What a nanobody needs to hold valyl-tRNA synthetase: questions and answers on one interface

The target is valyl-tRNA synthetase from Bacteroidia, and the chain shown may be only one domain of it: MIKHIVMFKLIDFPSAEEKLAKMQEIKERLEALKEKIDYLRAIRVDFNVNPVESWDLILTTELDSLEDVARYAAHPDHVAVSKEVIAAVKADRACVDYSF
The binder is a nanobody, a single antibody domain, and it starts as: QVQLVESGGGLVQAGGSLRLSCAASGYTFSIGSSGWFRQAPGKEREGVAAMNFENGYTLYADSVKGRFTISRDKGKNTVYLQMDSLKPEDTATYYCAAILPRVSSPPGRHWGQGTQVTVSS

Predicted complex (target, then binder):
């Protein structure tokens, strides 16, 4: 089992309201992938609540293997979310994969 | 060390134009993102415009849409804010900011010192 964890830092938004709306859109679009990718065992997006920390959201996914992580990353529906929703507003990304 | 230096502020009559510049050293405006913020006396600092350098995506506050334009000159390592149709309520100190990805040194948010814009009626 692989836990695939991605953190995103977003660009500056004119308001906190607009930033939260975009974060909610990212969450909804990513979590909908659970229905489209049958080897994706779990997916959730959570928001940072600690104002002294700079990362905005965390994506947590579970897959059977690193091969399935690569399949997930290349999946057309995931690529579409990444390009259509995330890429425009992403300022930074970090990732860790660990076995459990 | 990353430094951001704003210039181009000044006094202008309502309806006039100014172009603010933000020059960077120790960092190249080719990765991460940059934006402009402003703070008027007695008010909180607010976002005005932002640009994602990876894809050129831009955001503007509703109050400045259609009047202000953020842009970048890679060759001069400079980000601009073109301000047209200026109003007295645009009077503020304008700050350049950048968000550098973790591969940068140092990463994270960086601020300039600010430049004053005063719009007279």
């Amino acid at each position: 089992m692989i836990k695939h964890i991605v953190m995103f830092k977003l660009i500056d938004f004119p308001s906190a309201e607009e930033k939260l709306a975009k974060m909610q859109e990212i969450k909804e679009r990513l979590e909908a992938l659970k229905e489209k990718i049958d080897y994706l065992r779990a997916i959730r997006v959570d928001f940072n609540v600690n104002p002294v920390e700079s990362w905005d959201l965390i994506l947590t996914t579970e897959l059977d293997s690193l091969e399935d992580v690569a399949r997930y990353a290349a999946h057309p529906d995931h690529v579409a979310v990444s390009k259509e929703v995330i890429a425009a507003v992403k300022a930074d990304r970090a990732c860790v994969d660990y076995s459990f | 060390q990353v430094q951001l230096v704003e210039s181009g502020g000044g006094l202008v009559q309502a309806g006039g134009s100014l172009r603010l510049s933000c020059a960077a050293s120790g960092y190249t405006f080719s990765i991460g993102s940059s934006g402009w913020f402003r703070q008027a006396p007695g008010k909180e600092r607010e976002g005005v415009a932002a640009m994602n350098f990876e894809n050129g995506y831009t955001l503007y506050a509703d109050s400045v849409k259609g009047r202000f334009t953020i842009s970048r000159d890679k060759g001069k390592n400079t980000v601009y804010l073109q301000m047209d149709s200026l109003k007295p309520e645009d009077t503020a100190t304008y700050y350049c900011a950048a968000i550098l990805p973790r591969v940068s040194s140092p990463p994270g948010r960086h601020w300039g010192q600010g430049t004053q814009v005063t719009v007279s009626s």

Where on the target does the binder sit? It covers a compact patch built from several pieces of the chain: strand residues K9, L10, A91 and D92, the loop I11 to P14, the loop V52 to W55, the helix residues A87 to V89, and K90 just after them. The patch mixes greasy surface (I11, F13, P14, V89) with charge (K9, D12, E53, K90, D92). The binder reaches it mainly through its second and third loops, CDR2 and CDR3. Both chains are numbered sequentially as shown.

How far can the answers be trusted? Every structure and every outcome here is a model's computed opinion of the interface, not something measured at the bench. Each step is compared with the parent sequence, meaning the best design so far.

If we introduced I99→V, should we expect the binder to improve? I99 is in CDR3, where its side chain rests against the target's K9, I11 and A91.

No, expect a steep decline, so the parent sequence stays as it is. The model finds no reliable placement for V99. Valine is still greasy but smaller, so it probably fills the space beside I11 less well.

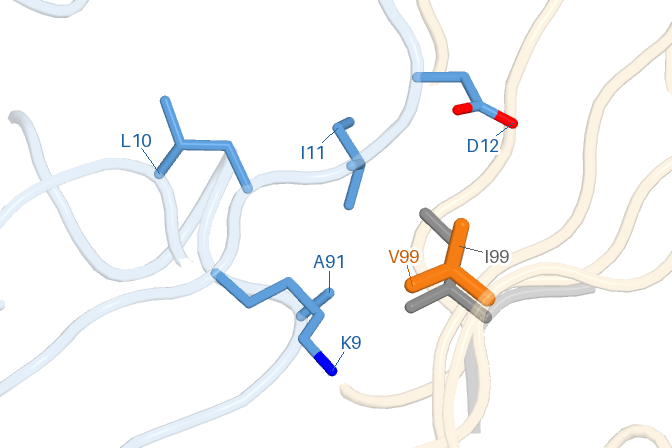
Close-up of I99→V, old side chain gray and new one orange, with the target's K9, L10, I11, D12 and A91 in blue. In every panel, a dashed line is a polar contact in that particular model; the description keeps to bonds found in a majority of the models.

How do F29→D and G56→D, made together, alter the way the binder recognises the target? F29 is in CDR1 and G56 in CDR2, and neither has a steady contact with the target.

Recognition is predicted to worsen, and neither mutation is kept. No dependable position emerges for either aspartate. As the original residues touch nothing steadily, the contacts don't explain the loss, and the pair can't be separated.

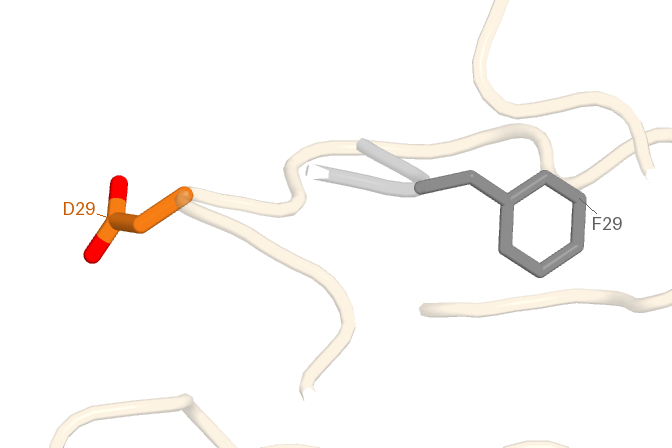
Close-up of F29→D, laid onto the earlier design's pose, with no target residue close enough to be drawn.

Does N52→E confer improved recognition of the target? N52, in CDR2, lies against I11, and its side chain hydrogen-bonds to the target's backbone at A87, A88 and K90.

No, recognition is expected to be far worse, and N52 stays. The model can't place E52 with confidence. The likely reason is that a negatively charged side chain is a poor substitute for the neutral amide that makes those hydrogen bonds.

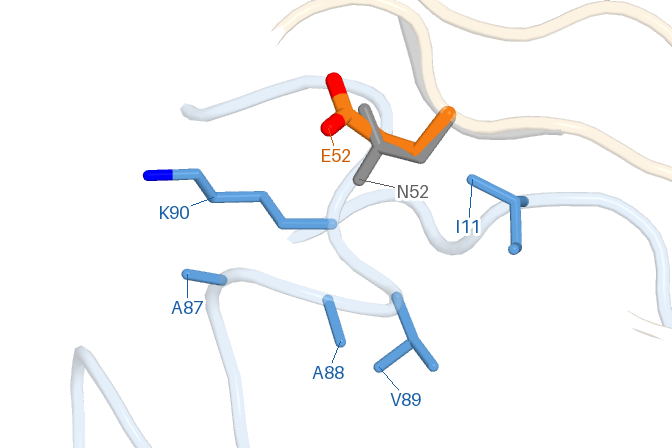
Close-up of N52→E, laid onto the earlier design's pose, with the target's I11, A87, A88, V89 and K90.

If we introduced L59→W and R109→T, should we expect the binder to improve? L59, in CDR2, packs against the target's I11, F13 and P14. R109, in CDR3, forms a salt bridge with D12.

No, a large decline is expected, and the parent sequence is unchanged. Neither new residue gets a trustworthy placement. Threonine has no charge with which to keep the salt bridge, which may account for part of the loss, but this step can't say how much belongs to the tryptophan.

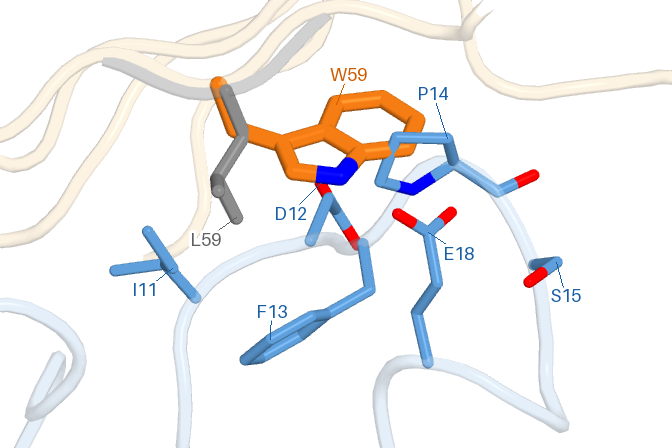
Close-up of L59→W, laid onto the earlier design's pose, with the target's I11, D12, F13, P14, S15 and E18.

How does P101→Y alter the way the binder recognises the target? P101 is in CDR3 and sits against the target's D92.

Recognition is predicted to worsen badly, so the proline remains. Y101 has no settled position in the model. A rigid aromatic ring is much bulkier than proline and may simply not suit the space beside D92.

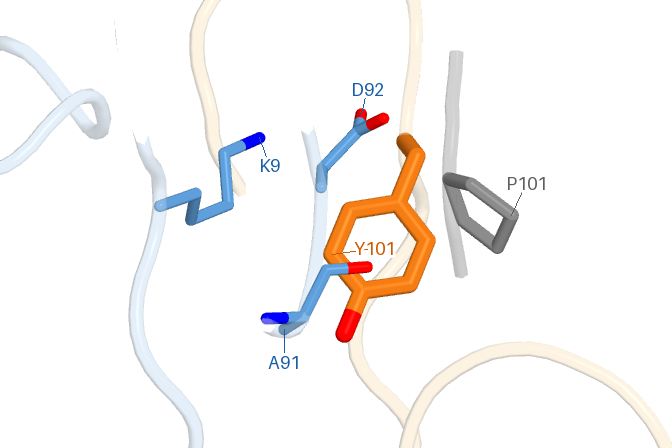
Close-up of P101→Y, laid onto the earlier design's pose, with the target's K9, A91 and D92.

Do F53→S and P101→K confer improved recognition of the target? F53, in CDR2, has no steady contact with the target, while P101 lies against D92.

Yes, recognition is predicted to be far better, and the parent sequence now carries both mutations. S53 still makes no steady contact, and K101 stays against D92. S33 gains a side-chain hydrogen bond to the backbone of D12, I99 now reaches D12, and P107 rests on K9. In exchange, Y57 and L59 lose their contact with I11, and D62 is no longer near the like-charged E18. Lysine's positive charge beside the acidic D92 is a plausible source of the gain, though F53→S came with it and may share the credit.

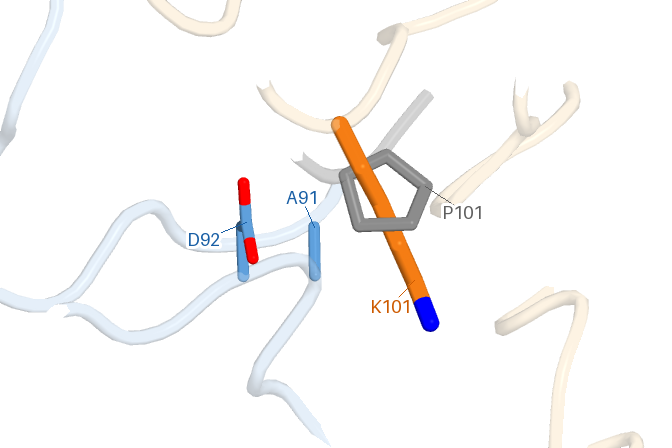
Close-up of P101→K, with the target's A91 and D92.

If we introduced N55→M and Y57→I, should we expect the binder to improve? Both are in CDR2. N55 hydrogen-bonds through its side chain to the backbone of A87, and Y57 packs on A88 and V89.

No, a severe decline is expected, and neither mutation is carried forward. The model commits to no position for M55 or I57. Methionine lacks the amide that N55 uses at A87, which probably hurts, though the loss of the tyrosine ring may matter as well.

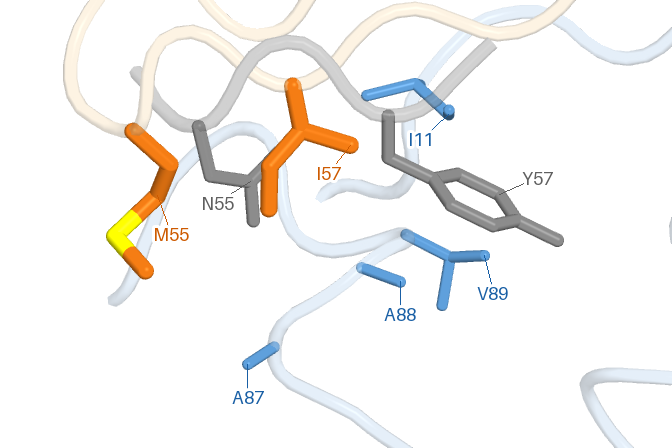
Close-up of Y57→I and N55→M, with the target's I11, A87, A88 and V89.

How does P106→D alter the way the binder recognises the target? P106, in CDR3, makes only a light contact with S54.

Recognition is predicted to be essentially unchanged, so the parent sequence keeps its proline. D106 lightly contacts V52 instead. L100 gains a backbone hydrogen bond to K9 and R109 packs on D12, while R102 gives up W55, A94 and its bond to the backbone of R93. Position 106 seems to sit at the edge of the contact, where a change costs little.

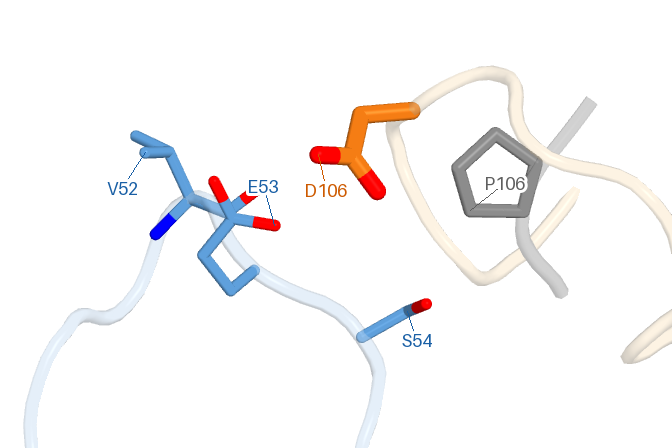
Close-up of P106→D, with the old binder laid onto the new pose and the target's V52, E53 and S54.

Does R102→G confer improved recognition of the target? R102, in CDR3, packs on W55 and A94. Its side chain hydrogen-bonds to the backbone of R93, and its own backbone hydrogen-bonds to D92.

Yes, recognition is expected to improve, and G102 joins the parent sequence. The backbone bond to D92 survives and the side-chain contacts go. R109 now also packs on D12, while P107 loses its contacts with K9 and W55 and its backbone bond to S54. So the long, charged side chain was probably costing more than it gave.

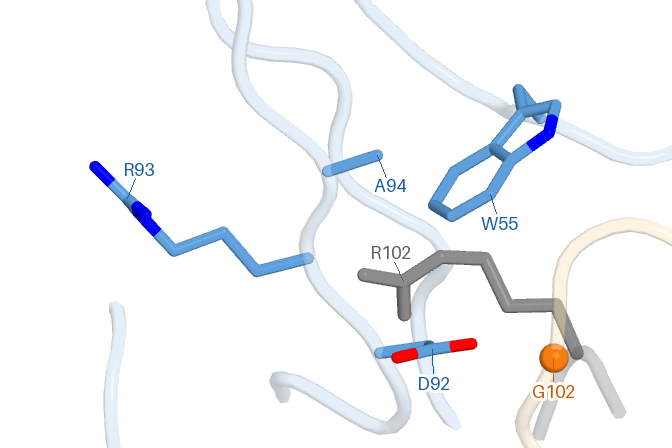
Close-up of R102→G, with the target's W55, D92, R93 and A94.

If we introduced N52→M and P107→I, should we expect the binder to improve? N52 packs on I11 and hydrogen-bonds to the backbone of A87, A88 and K90. P107, in CDR3, has slight contact with V52 and S54.

No, expect recognition to be far poorer, with the parent sequence kept. Neither residue finds a confident place. Methionine can't replace the hydrogen bonds of the asparagine amide, which is the likelier cause, though P107→I isn't tested separately.

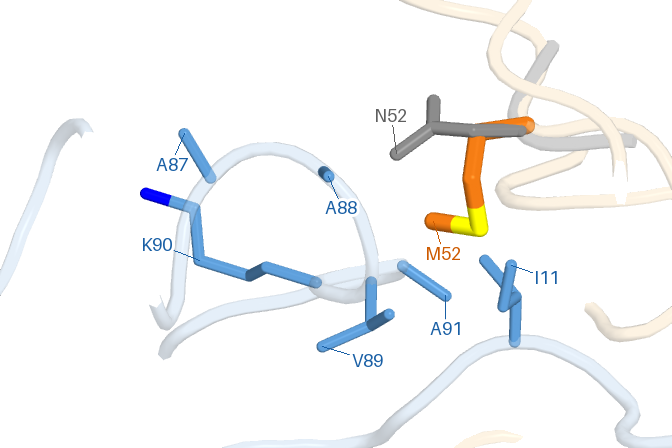
Close-up of N52→M, laid onto the earlier design's pose, with the target's I11, A87, A88, V89, K90 and A91.

How does N55→Q alter the way the binder recognises the target? N55 hydrogen-bonds through its side chain to the backbone of A87.

Recognition is predicted to worsen greatly, and N55 stays. Q55 only grazes A87. Y57 moves onto A87 and A61 onto P14, but S33 loses its bond to D12, G47 its backbone bond to P14, and N52 its packing on I11. Glutamine carries the same amide on a longer side chain, so length probably matters here as well as polarity.

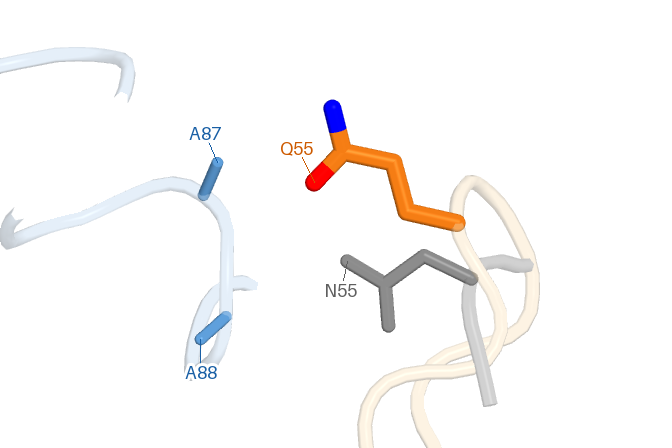
Close-up of N55→Q, with the target's A87 and A88.

Do L100→M and P107→G confer improved recognition of the target? Both are in CDR3. L100 hydrogen-bonds to K9 through its backbone, and P107 makes faint contact with V52 and S54.

Yes, recognition is predicted to be better, and both mutations enter the parent sequence. M100 keeps the backbone bond to K9, and G107 has no steady contact. N52 loses its bond to A87, and R109 no longer packs on D12. The contacts therefore don't explain the gain, and it can't be assigned to either mutation.

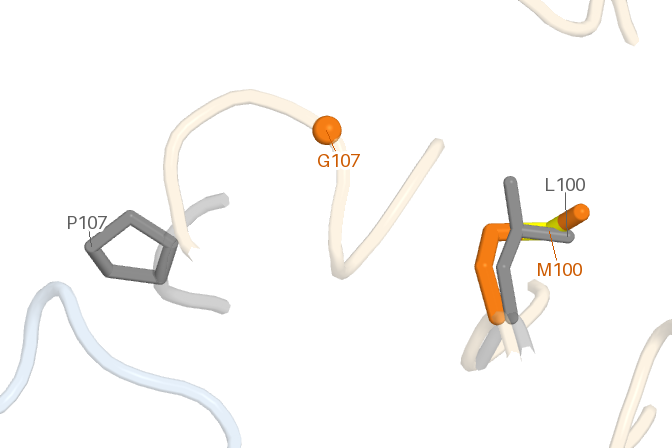
Close-up of P107→G and L100→M, with the old binder laid onto the new pose and no target residue close enough to be drawn.

If we introduced I99→N and S104→Y, should we expect the binder to improve? I99 packs on K9, I11 and D12, and S104, also in CDR3, hydrogen-bonds to W55.

No, a large decline is expected, and both original residues remain. N99 has only weak contact with K9 and A91, and Y104 brushes V52 and E53. R109 packs on D12 again, but S33 loses its bond to D12 and M100 its bond to K9. A polar asparagine is a poor partner for greasy I11, which probably contributes, though the lost S104 bond may too.

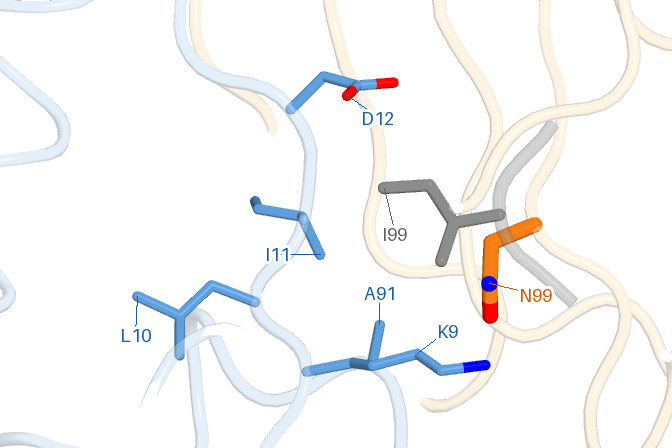
Close-up of I99→N, with the target's K9, L10, I11, D12 and A91.

How do L59→E and A97→I alter the way the binder recognises the target? L59 packs on I11, F13 and P14, while A97, in CDR3, lightly touches D12.

Recognition is expected to be much worse, and the parent sequence stands. E59 still packs on F13 and P14 but loses I11 and comes close to the like-charged E18. I97 touches D12 as lightly as before. N52 bonds to A87 and I99 reaches A91, yet S33 and A50 lose D12, N52 loses I11, and R109 nears the like-charged K19. The glutamate's negative charge near E18 is the plainest suspect, but A97→I is not ruled out.

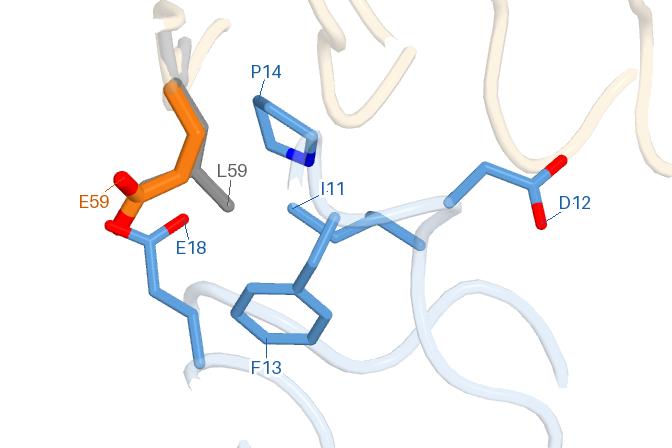
Close-up of L59→E, with the target's I11, D12, F13, P14 and E18.

Do A50→V and N52→A confer improved recognition of the target? A50, in CDR2, packs on D12. N52 packs on I11 and hydrogen-bonds to the backbone of A88 and K90.

No, recognition is predicted to worsen, and neither mutation is kept. V50 packs on D12 and adds F13, and A52 still touches I11 but has no amide to make the hydrogen bonds. R109 packs on D12, while N55 loses its bond to A87 and L59 its contact with I11. The missing amide probably outweighs the extra greasy contact, though the two changes aren't separated.

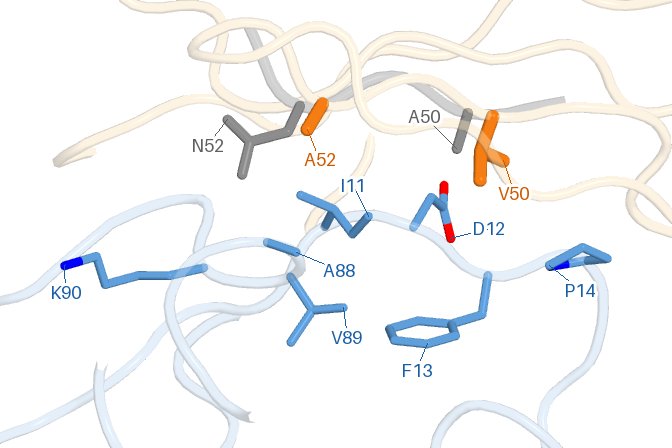
Close-up of N52→A and A50→V, with the target's I11, D12, F13, P14, A88, V89 and K90.

If we introduced R109→L, should we expect the binder to improve? R109 forms a salt bridge with D12.

No, expect a steep decline, so R109 stays. L109 gets no believable placement. Leucine is uncharged and can't pair with D12, which is the likely reason.

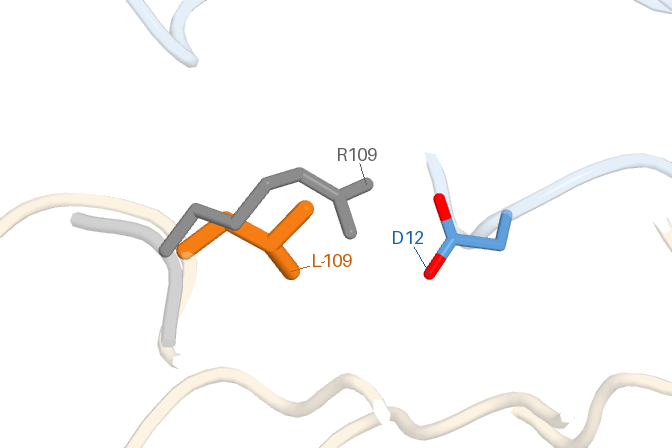
Close-up of R109→L, laid onto the earlier design's pose, with the target's D12.

How does G102→R alter the way the binder recognises the target? G102 hydrogen-bonds to D92 through its backbone.

Recognition is predicted to worsen, and glycine is retained. R102 touches K9 and D92 only lightly, and the backbone bond is gone, although N52 regains its bond to A87. The large side chain probably disturbs a close approach that glycine allows.

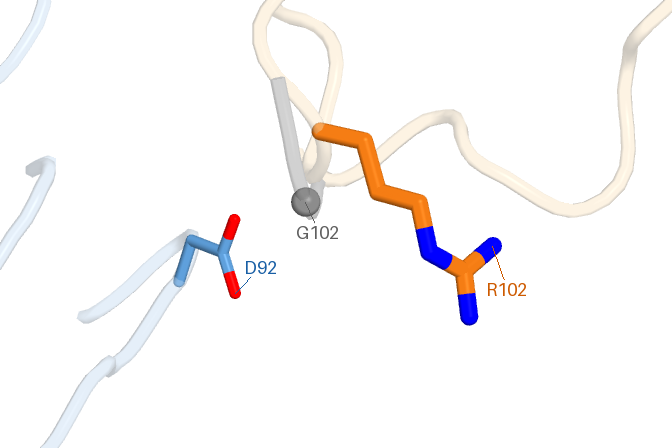
Close-up of G102→R, with the target's D92.

Which design is best overall? It is the parent sequence carrying F53→S, P101→K, R102→G, L100→M and P107→G, predicted to be far better than the starting design: QVQLVESGGGLVQAGGSLRLSCAASGYTFSIGSSGWFRQAPGKEREGVAAMNSENGYTLYADSVKGRFTISRDKGKNTVYLQMDSLKPEDTATYYCAAIMKGVSSPGGRHWGQGTQVTVSS

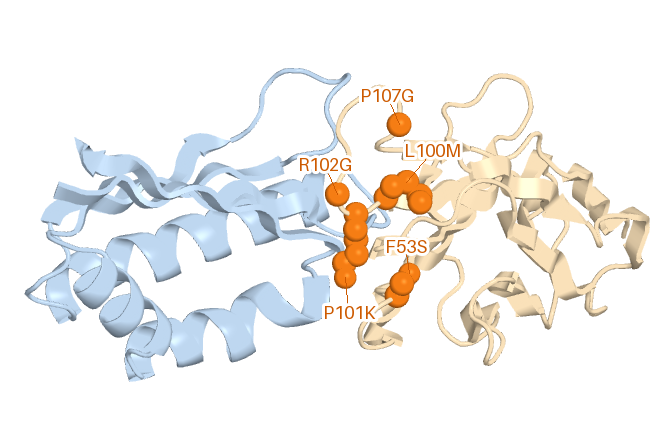
The whole final complex, target pale blue and binder pale orange, with the side chains that differ from the start as orange spheres.

What, then, does this target want from a binder? The predictions favor a short amide side chain at 52 and 55, to hydrogen-bond to the backbone of the target's A87 to K90 stretch. Glutamate at 52 and glutamine at 55 each fail alone. They favor isoleucine at 99, against I11, since even valine is predicted to be much worse. They favor a positive charge at 109 to pair with D12, as leucine there fails alone. At 102 they favor glycine over arginine, tested in both directions.

Other lessons are less certain because mutations came together. Leucine at 59 appears to suit I11, F13 and P14, and Y57 appears to suit A88 and V89. Lysine at 101 looks well matched to D92, while tyrosine there does not. Methionine at 100 and glycine at 107 are favored only as a pair. What the predictions advise against is trading the amides at 52 and 55 for greasy or longer side chains, shrinking I99 or making it polar, removing the charge at 109, and bringing negative charge near E18.